Q: The target is a bacterial Dabb family protein: MSTTEKKPVEHLVILRWKSTASESAKKDAEEAIASLPKQIPGIDAYVGGRQNSPEAPGRGWDFGFRMTFRDIESRDVYLTHPVHVDVKTRFIEPIMDAAVVFDFEH

The starting design is a 77-residue minibinder: NQQQEEEKKLLRAIARILKKIMNALAPLITAVLKILHIMKKSNSEEKKELEEIKNELSEMWDAAARLYQRVKRRLQQ

Structure prediction before any mutation:
């Protein structure tokens, strides 16, 4: 196995909330997600925001975010990090209808 | 060779122990996070102390995870 080149990973997530989700629950989830970079080492960058594209067809996605990890190892650690799991189970999963996850190295 | 196989056996044991440490820390962190959620409107010294405890437990989990990944990388060599 080649050993040394570390390629950043972009972790892209697009979420659709349940139609029953309250605005306060959506805001709480968005804030909890945005708080992850200061709590979990290895997240080099974060941006997130609500859907605002005039090109979005039909009923679609509500909120999206991108996290940049310095390498695959950092991304893998994040996936099982207890703080991330807490945000996912307590804030996201109760109000989530669907998610798309797309990760790539560069 | 025999030395390399013995090193790998020890590294696998170290990795198992590191994973056990992470698995023990995870429910502790989760428990403190649940308490902090109950206290979310509080500004008490108790809340501040619990936030510090959560941060220290999380740092321990983070350190164990970094060591686990270093050991796993060595096993792949």
């Amino acid at each position: 196995m080649s050993t040394t080149e570390k390629k950043p990973v972009e972790h892209l997530v697009i979420l659709r909330w349940k139609s029953t989700a309250s605005e306060s629950a959506k805001k709480d989830a968005e804030e909890a997600i945005a708080s992850l970079p200061k709590q979990i080492p290895g997240i080099d960058a974060y941006v997130g925001g609500r859907q605002n594209s005039p090109e979005a067809p039909g009923r679609g996605w509500d909120f999206g975010f991108r996290m940049t990890f310095r390498d695959i190892e950092s991304r893998d650690v994040y996936l099982t990090h207890p703080v991330h799991v807490d945000v996912k189970t307590r804030f996201i999963e109760p109000i989530m209808d669907a998610a798309v996850v797309f990760d790539f190295e560069h | 060779n025999q030395q390399q196989e013995e090193e790998k056996k020890l590294l696998r044991a170290i990795a198992r122990i590191l994973k056990k440490i992470m698995n023990a820390l995870a429910p502790l962190i989760t428990a403190v996070l649940k308490i902090l959620h109950i206290m979310k409107k509080s500004n008490s010294e108790e809340k501040k102390e619990l936030e510090e405890i959560k941060n220290e437990l999380s740092e321990m989990w983070d350190a164990a995870a970094r060591l686990y990944q270093r050991v796993k990388r060595r096993l792949q060599q």

Where does it sit?

A: Two binder helices lie against a largely helical patch of the target. The first meets target P82, D86 and R90; the second meets target Q39, P41, E73, V77 and T80 through P82. All structures and outcomes here come from computer prediction, with no experiment to confirm them. Each mutant is built on, and compared with, the best design so far, the incumbent.

Q: Binder H37, in the first helix, rests against target R90 and hydrogen-bonds to it. Going by the predictions, can I order H37W without losing binding?

A: Yes, predicted binding improves greatly, and this becomes the incumbent. W37 lies against target D28 and F91, while binder K34 takes up contact with R90. The larger ring probably buries more surface, outweighing the lost hydrogen bond.

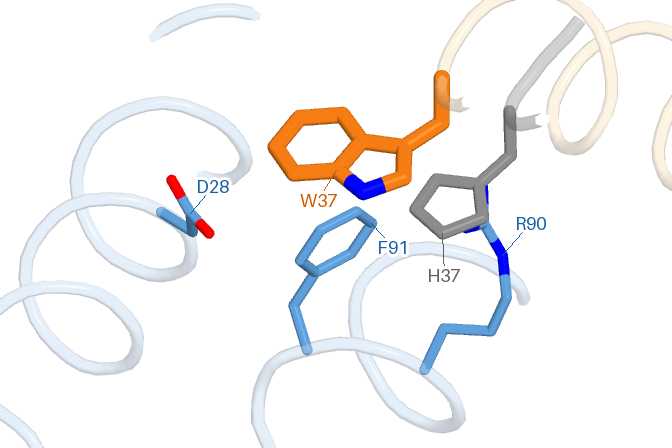
H37W beside target D28, R90 and F91, with the old side chain gray, the new one orange and target residues blue. Dashes in these pictures mark polar contacts in a single prediction; the description keeps to bonds found in a majority of the models.

Q: In the binder's second helix, A65 grazes target V77, Q69 touches target E73 and V77, and R73 forms a salt bridge with E73. What is the predicted impact of A65S/Q69R/R73L?

A: Little changes, so the incumbent stays. S65 still grazes V77, L73 has no stable partner, and R69 takes over the bridge, possibly an even trade. Binder K40 also pairs with target D28.

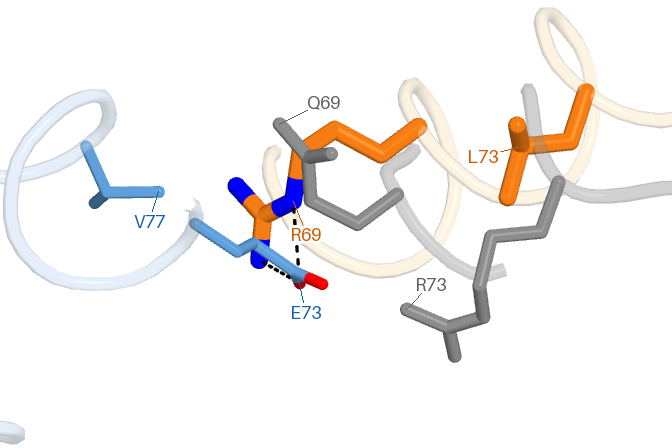
Q69R and R73L near target E73 and V77.

Q: Binder K34 touches target R90, W61 covers target V77, T80, H81 and P82, and D62 meets target P41 and hydrogen-bonds to H81. Does K34S/W61T/D62L improve the modelled fit?

A: No, predicted binding is far worse, and the binder finds no reliable placement. Losing tryptophan's broad surface is a plausible cause, but three swaps share the blame.

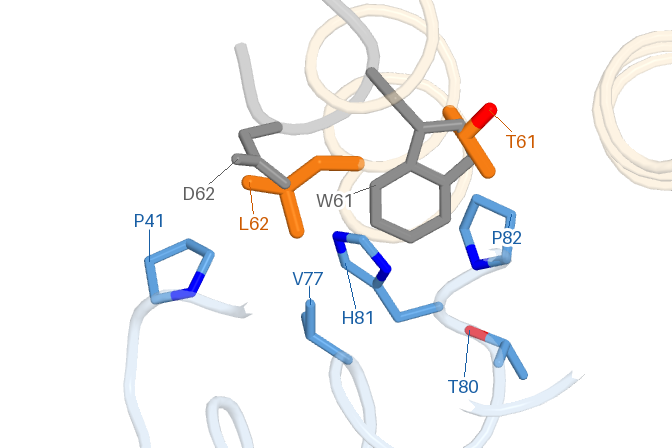
W61T and D62L with target P41, V77, T80, H81 and P82.

Q: Binder T30 only brushes target P82 and D86, and K40, in a loop, has no lasting contact. With T30V/K40R, would predicted binding get stronger?

A: Yes, and both swaps join the incumbent. V30 settles against D86, while R40 has no steady partner in this model. Replacing a hydroxyl with a methyl may improve packing, though neither swap appears alone.

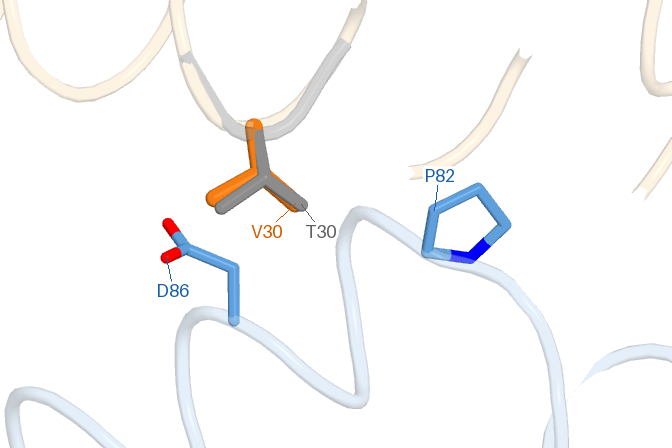
T30V beside target P82 and D86.

Q: Binder R73 bridges to target E73. Is R73Y a predicted upgrade or downgrade?

A: Neither; it is a sideways move. Tyrosine makes no consistent contact, so this bridge seems dispensable, perhaps because water competes for exposed charges.

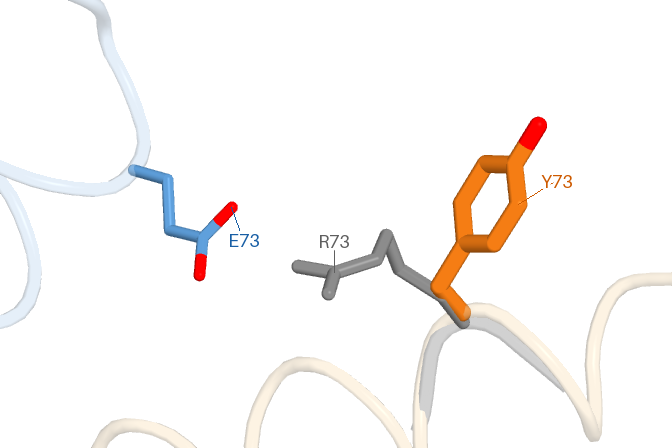
R73Y near target E73.

Q: Binder N23, in the first helix, has no regular target contact. Claim: N23D is a better predicted binder than the incumbent. Agree?

A: Disagree; it is about equal. D23 makes no regular contact either, so its charge presumably matters little.

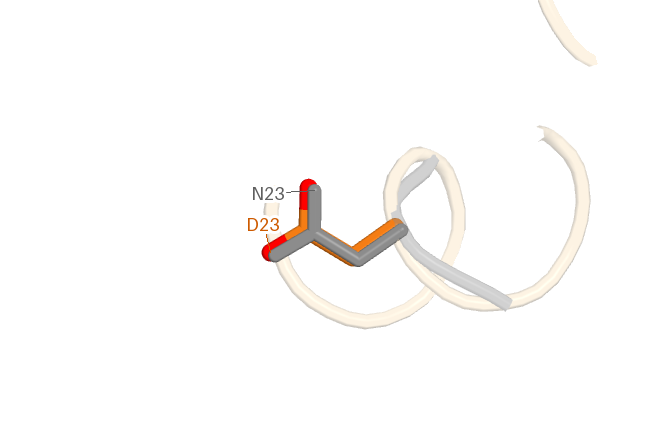
N23D, with no target residue close enough to draw.

Q: Binder L33 sits against target V83 and D86, and Q69 against target E73 and V77. Is L33V/Q69N expected to preserve binding?

A: No, predicted binding drops sharply. V33 only skims target Q39, V83, D86 and R90. N69 hydrogen-bonds to E73 but leaves V77, and binder K54 loses its hydrogen bond to Q39. Despite added contacts from binder V30 and W37, the shorter side chains may leave the interface underfilled.

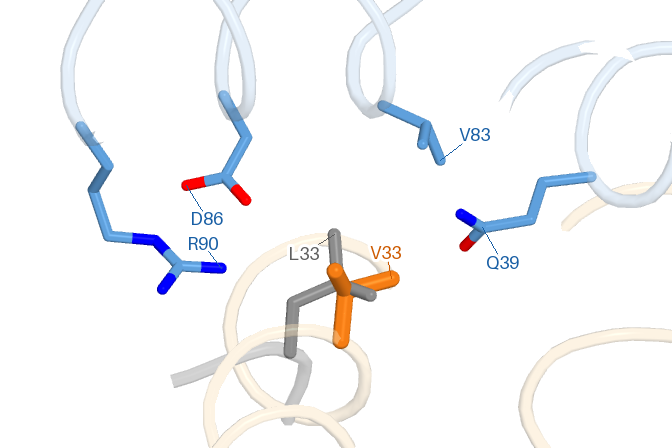
L33V among target Q39, V83, D86 and R90.

Q: Binder V30 touches target D86, and K54, in the second helix, hydrogen-bonds to target Q39. What does V30I/K54F do to computed binding?

A: It weakens it greatly. I30 adds target P82 and F54 lies against Q39 and V83, but the hydrogen bond goes and binder L33 leaves D86. Several contacts appear elsewhere too, so the cause is unclear; phenylalanine's lack of a hydrogen-bond donor may contribute.

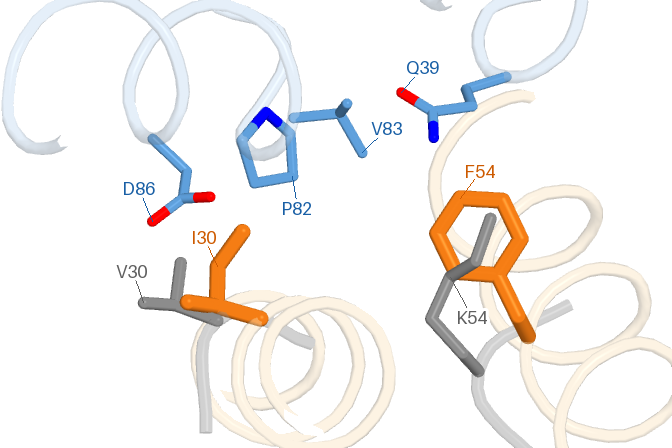
V30I and K54F with target Q39, P82, V83 and D86.

Q: Binder A26 and I29, in the first helix, both lean on target P82. Does A26P/I29K make a better predicted match?

A: No, a far worse one, and the binder docks differently. P26 meets target T80 and V85, while K29 touches P82 and V85 and hydrogen-bonds to the P82 backbone. Proline may distort the helix, and a charge may suit this nonpolar spot poorly.

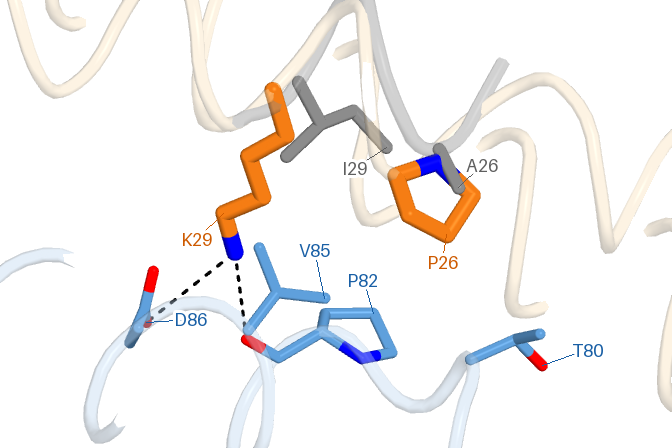
A26P and I29K with target T80, P82, V85 and D86, the old binder overlaid on the new pose.

Q: With I29 on target P82 and Q69 on target E73 and V77, would a binder carrying I29E/Q69L be predicted to hold more tightly?

A: No, it is expected to weaken greatly. E29 keeps P82 and L69 adds target S74, but binder K54 and R73 lose their polar links to target Q39 and E73. A charge beside P82 is again a suspect, though not isolated.

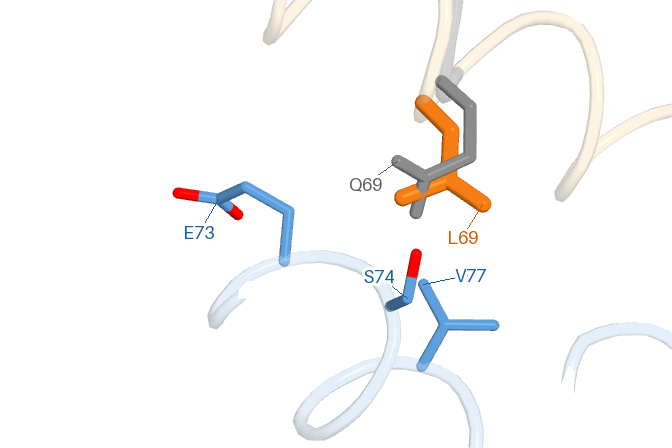
Q69L with target E73, S74 and V77, the old binder overlaid on the new pose.

Q: Binder A26 rests on target P82. For predicted binding, is A26Y a step up or down?

A: A large step down. Y26 touches P82 and also target V85, so contact is not lacking. The position probably has too little room for a big ring.

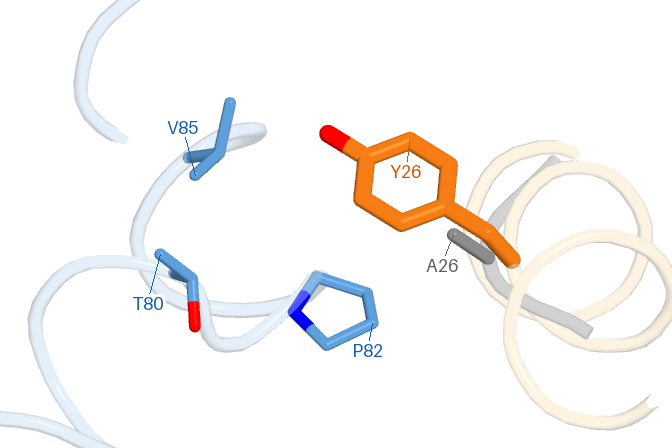
A26Y beside target T80, P82 and V85.

Q: Binder L33 contacts target V83 and D86, and Q69 contacts target E73 and V77. Claim: L33K/Q69L beats the incumbent in the predictions.

A: Disagree; it does far worse, with no dependable docking. Burying lysine beside V83 could be costly, although Q69L may contribute.

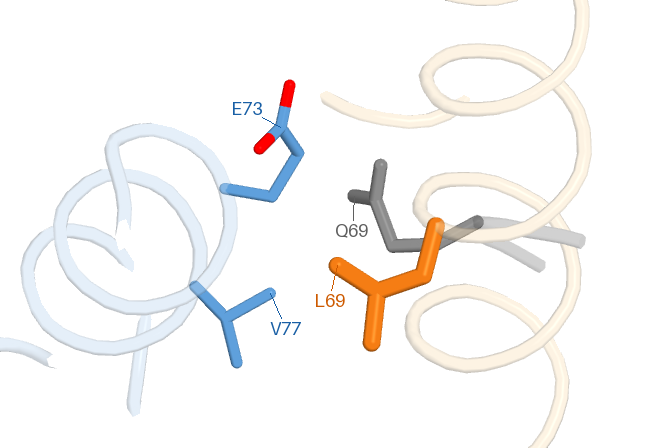
Q69L near target E73 and V77.

Q: Binder K34 lies along target R90, and A65 grazes target V77. Do the predictions make K34Y/A65V a safe order?

A: No, expected binding falls steeply. Y34 keeps R90, binder W37 also reaches it, and V65 presses more fully on V77. These contacts don't explain the loss; crowding or valine's poor helix propensity might.

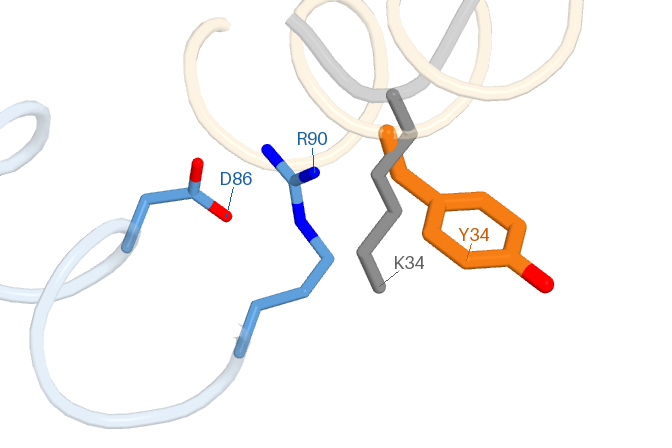
K34Y beside target D86 and R90.

Q: Binder L33 meets target V83 and D86, K34 meets R90, and W61 spans V77, T80, H81 and P82. How does L33Q/K34W/W61L affect modelled binding?

A: It decreases greatly, and no trustworthy pose emerges. Two hydrophobic contacts are altered at once, one made polar and one smaller, and either could be responsible.

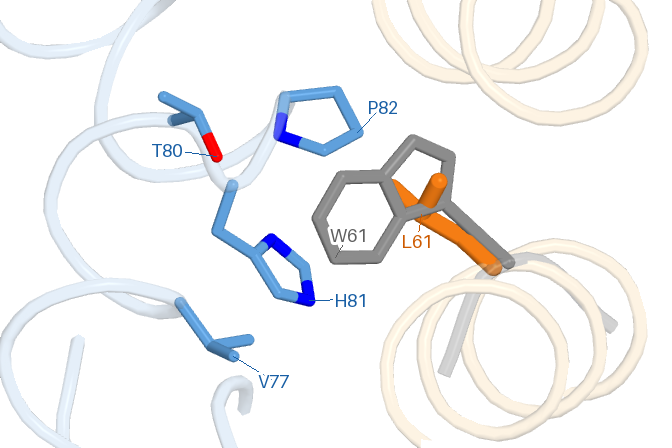
W61L with target V77, T80, H81 and P82, the mutant overlaid on the earlier pose.

Q: Binder L33 touches target V83 and D86, D62 touches P41 and bonds to H81, and Q69 touches E73 and V77. Does L33M/D62E/Q69L improve predicted complementarity?

A: No, it is far worse, and the binder's placement is uncertain, leaving no contacts to interpret. Every mutant with Q69L has fared badly, but always alongside other swaps.

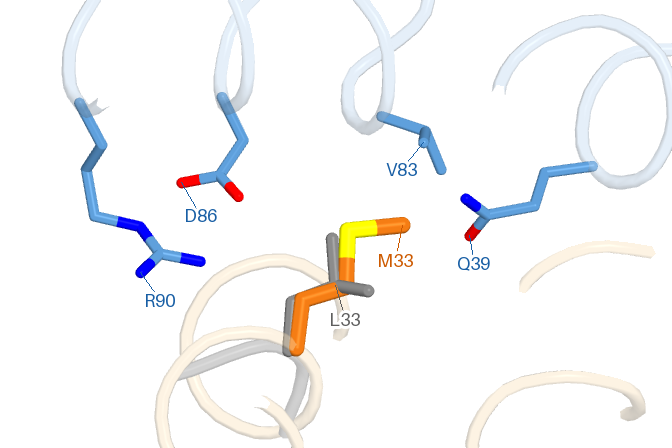
L33M with target Q39, V83, D86 and R90, the mutant overlaid on the earlier pose.

Q: Binder L33 sits on target V83 and D86, K54 bonds to Q39, and Q69 meets E73 and V77. Would L33F/K54Y/Q69V strengthen computed binding?

A: Yes, it gets stronger in the prediction, and this is the new incumbent. F33 nestles against target Q39, V83 and V87. Y54 lies on Q39 and V83 and hydrogen-bonds to the Q39 backbone. V69 keeps only E73, and binder D62 loses its bond to H81. The rings plausibly fill the space around V83, with tyrosine offering a donor that F54 lacked, but the three swaps share the credit.

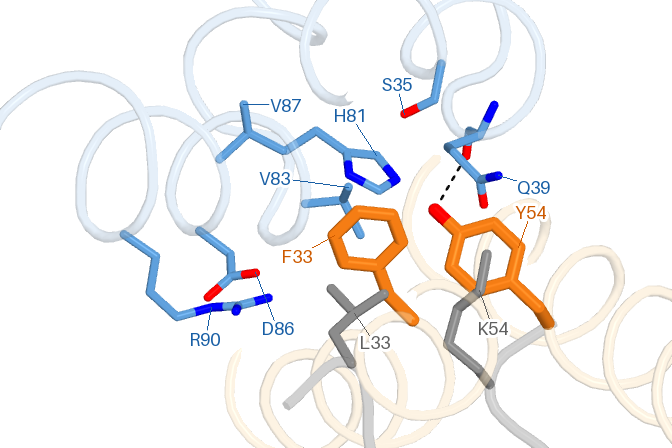
L33F and K54Y among target S35, Q39, H81, V83, D86, V87 and R90.

Q: Binder V30 touches target P82 and D86, W61 covers V77, T80, H81 and P82, and R66 bridges to E73 and bonds to S74. Is V30A/W61D/R66G a modelled upgrade or downgrade?

A: A severe downgrade, without a credible docking position. The swaps strip away packing surface, put a charge in tryptophan's place and add helix-loosening glycine; any could matter.

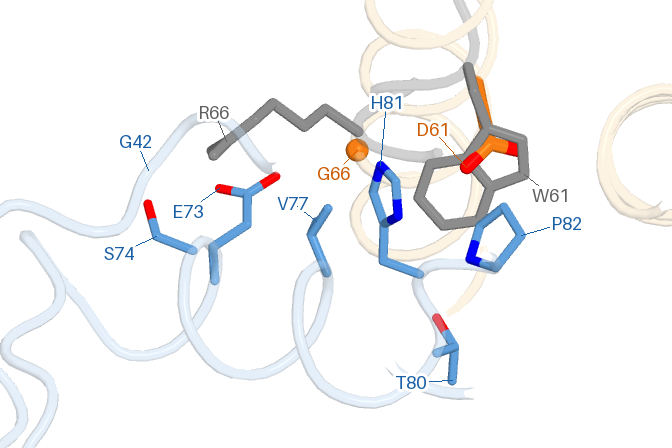
W61D and R66G with target G42, E73, S74, V77, T80, H81 and P82.

Q: Binder K34 lies against target R90, positive beside positive, and D62 touches target P41. Claim: K34L/D62T has better predicted binding than the incumbent.

A: Agree, and both swaps are kept. L34 retains R90 and T62 retains P41. Binder R70 replaces R73 as partner to target E73, and W61 leaves V77. Relieving charge repulsion may help, as may an uncharged neighbor for P41; the two effects can't be separated.

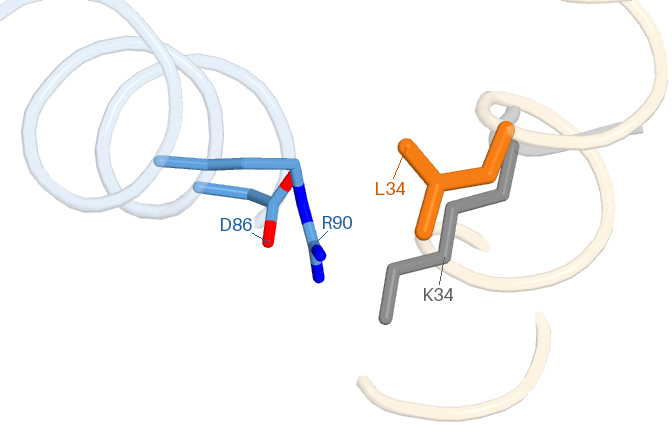
K34L beside target D86 and R90.

Q: Binder I29 rests on target P82, L34 rests on R90, and R73 just brushes E73. Can I order I29T/L34S/R73Y and expect to keep binding?

A: Yes, predicted binding holds about steady, so the incumbent stays. T29 keeps P82, S34 hydrogen-bonds to R90 and Y73 touches target M1, while binder R70 loses its bridge. Positions 29 and 34 appear to tolerate small, uncharged polar residues.

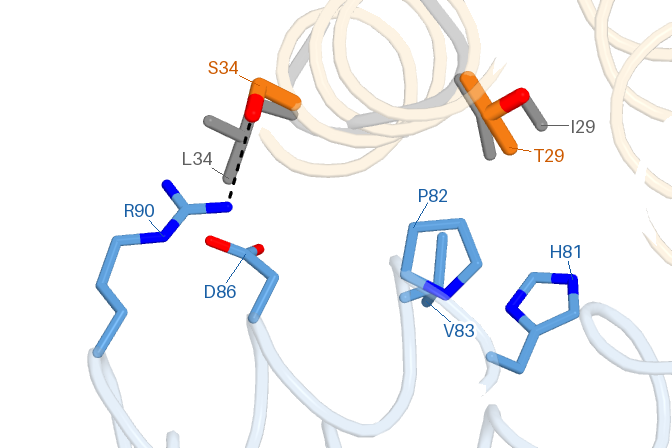
I29T and L34S with target H81, P82, V83, D86 and R90.

Q: Which design comes out best overall?

A: The one carrying T30V/L33F/K34L/H37W/K40R/K54Y/D62T/Q69V, with a confidently modelled interface and far better predicted binding than the start: NQQQEEEKKLLRAIARILKKIMNALAPLIVAVFLILWIMRKSNSEEKKELEEIYNELSEMWTAAARLYVRVKRRLQQ

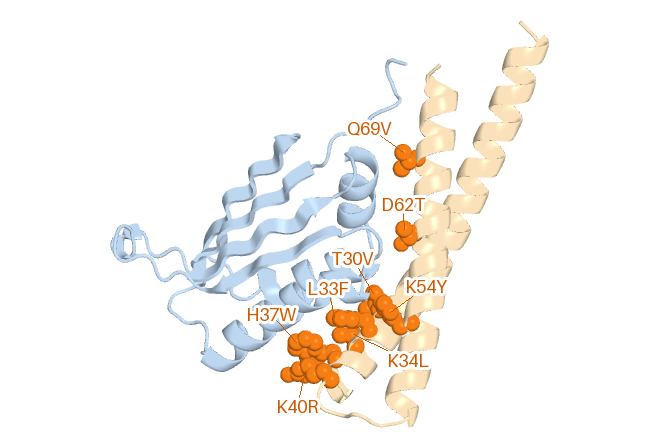
The final complex, target pale blue and binder pale orange, with side chains that differ from the start as orange spheres.

Q: What does this target want from a binder?

A: The predictions favor an aromatic core. Binder W37, the one gain traced to a single swap, covers target D28, E31, A32 and F91. F33 and Y54 meet target Q39 and V83, with tyrosine also bonding to the Q39 backbone. W61 covers target T80, H81 and P82, and every mutant replacing it loses a reliable pose, though each carries other swaps.

Around that core they favor modest, uncharged side chains: binder A26, I29 and V30 against target P82, leucine or serine at 34 beside target R90, T62 on target P41 and A65 on target V77. Binder S58 adds hydrogen bonds to target Q39 and H81. Salt bridges join binder R40 to target D28 and E31, E51 to target K38, and R70 to target E73, though the bridge to E73 seems optional.

They argue against bulk at binder position 26 and, on the weaker evidence of combined swaps, against proline there, charge at 29, smaller or polar residues at 33, leucine at 69 and giving up W61.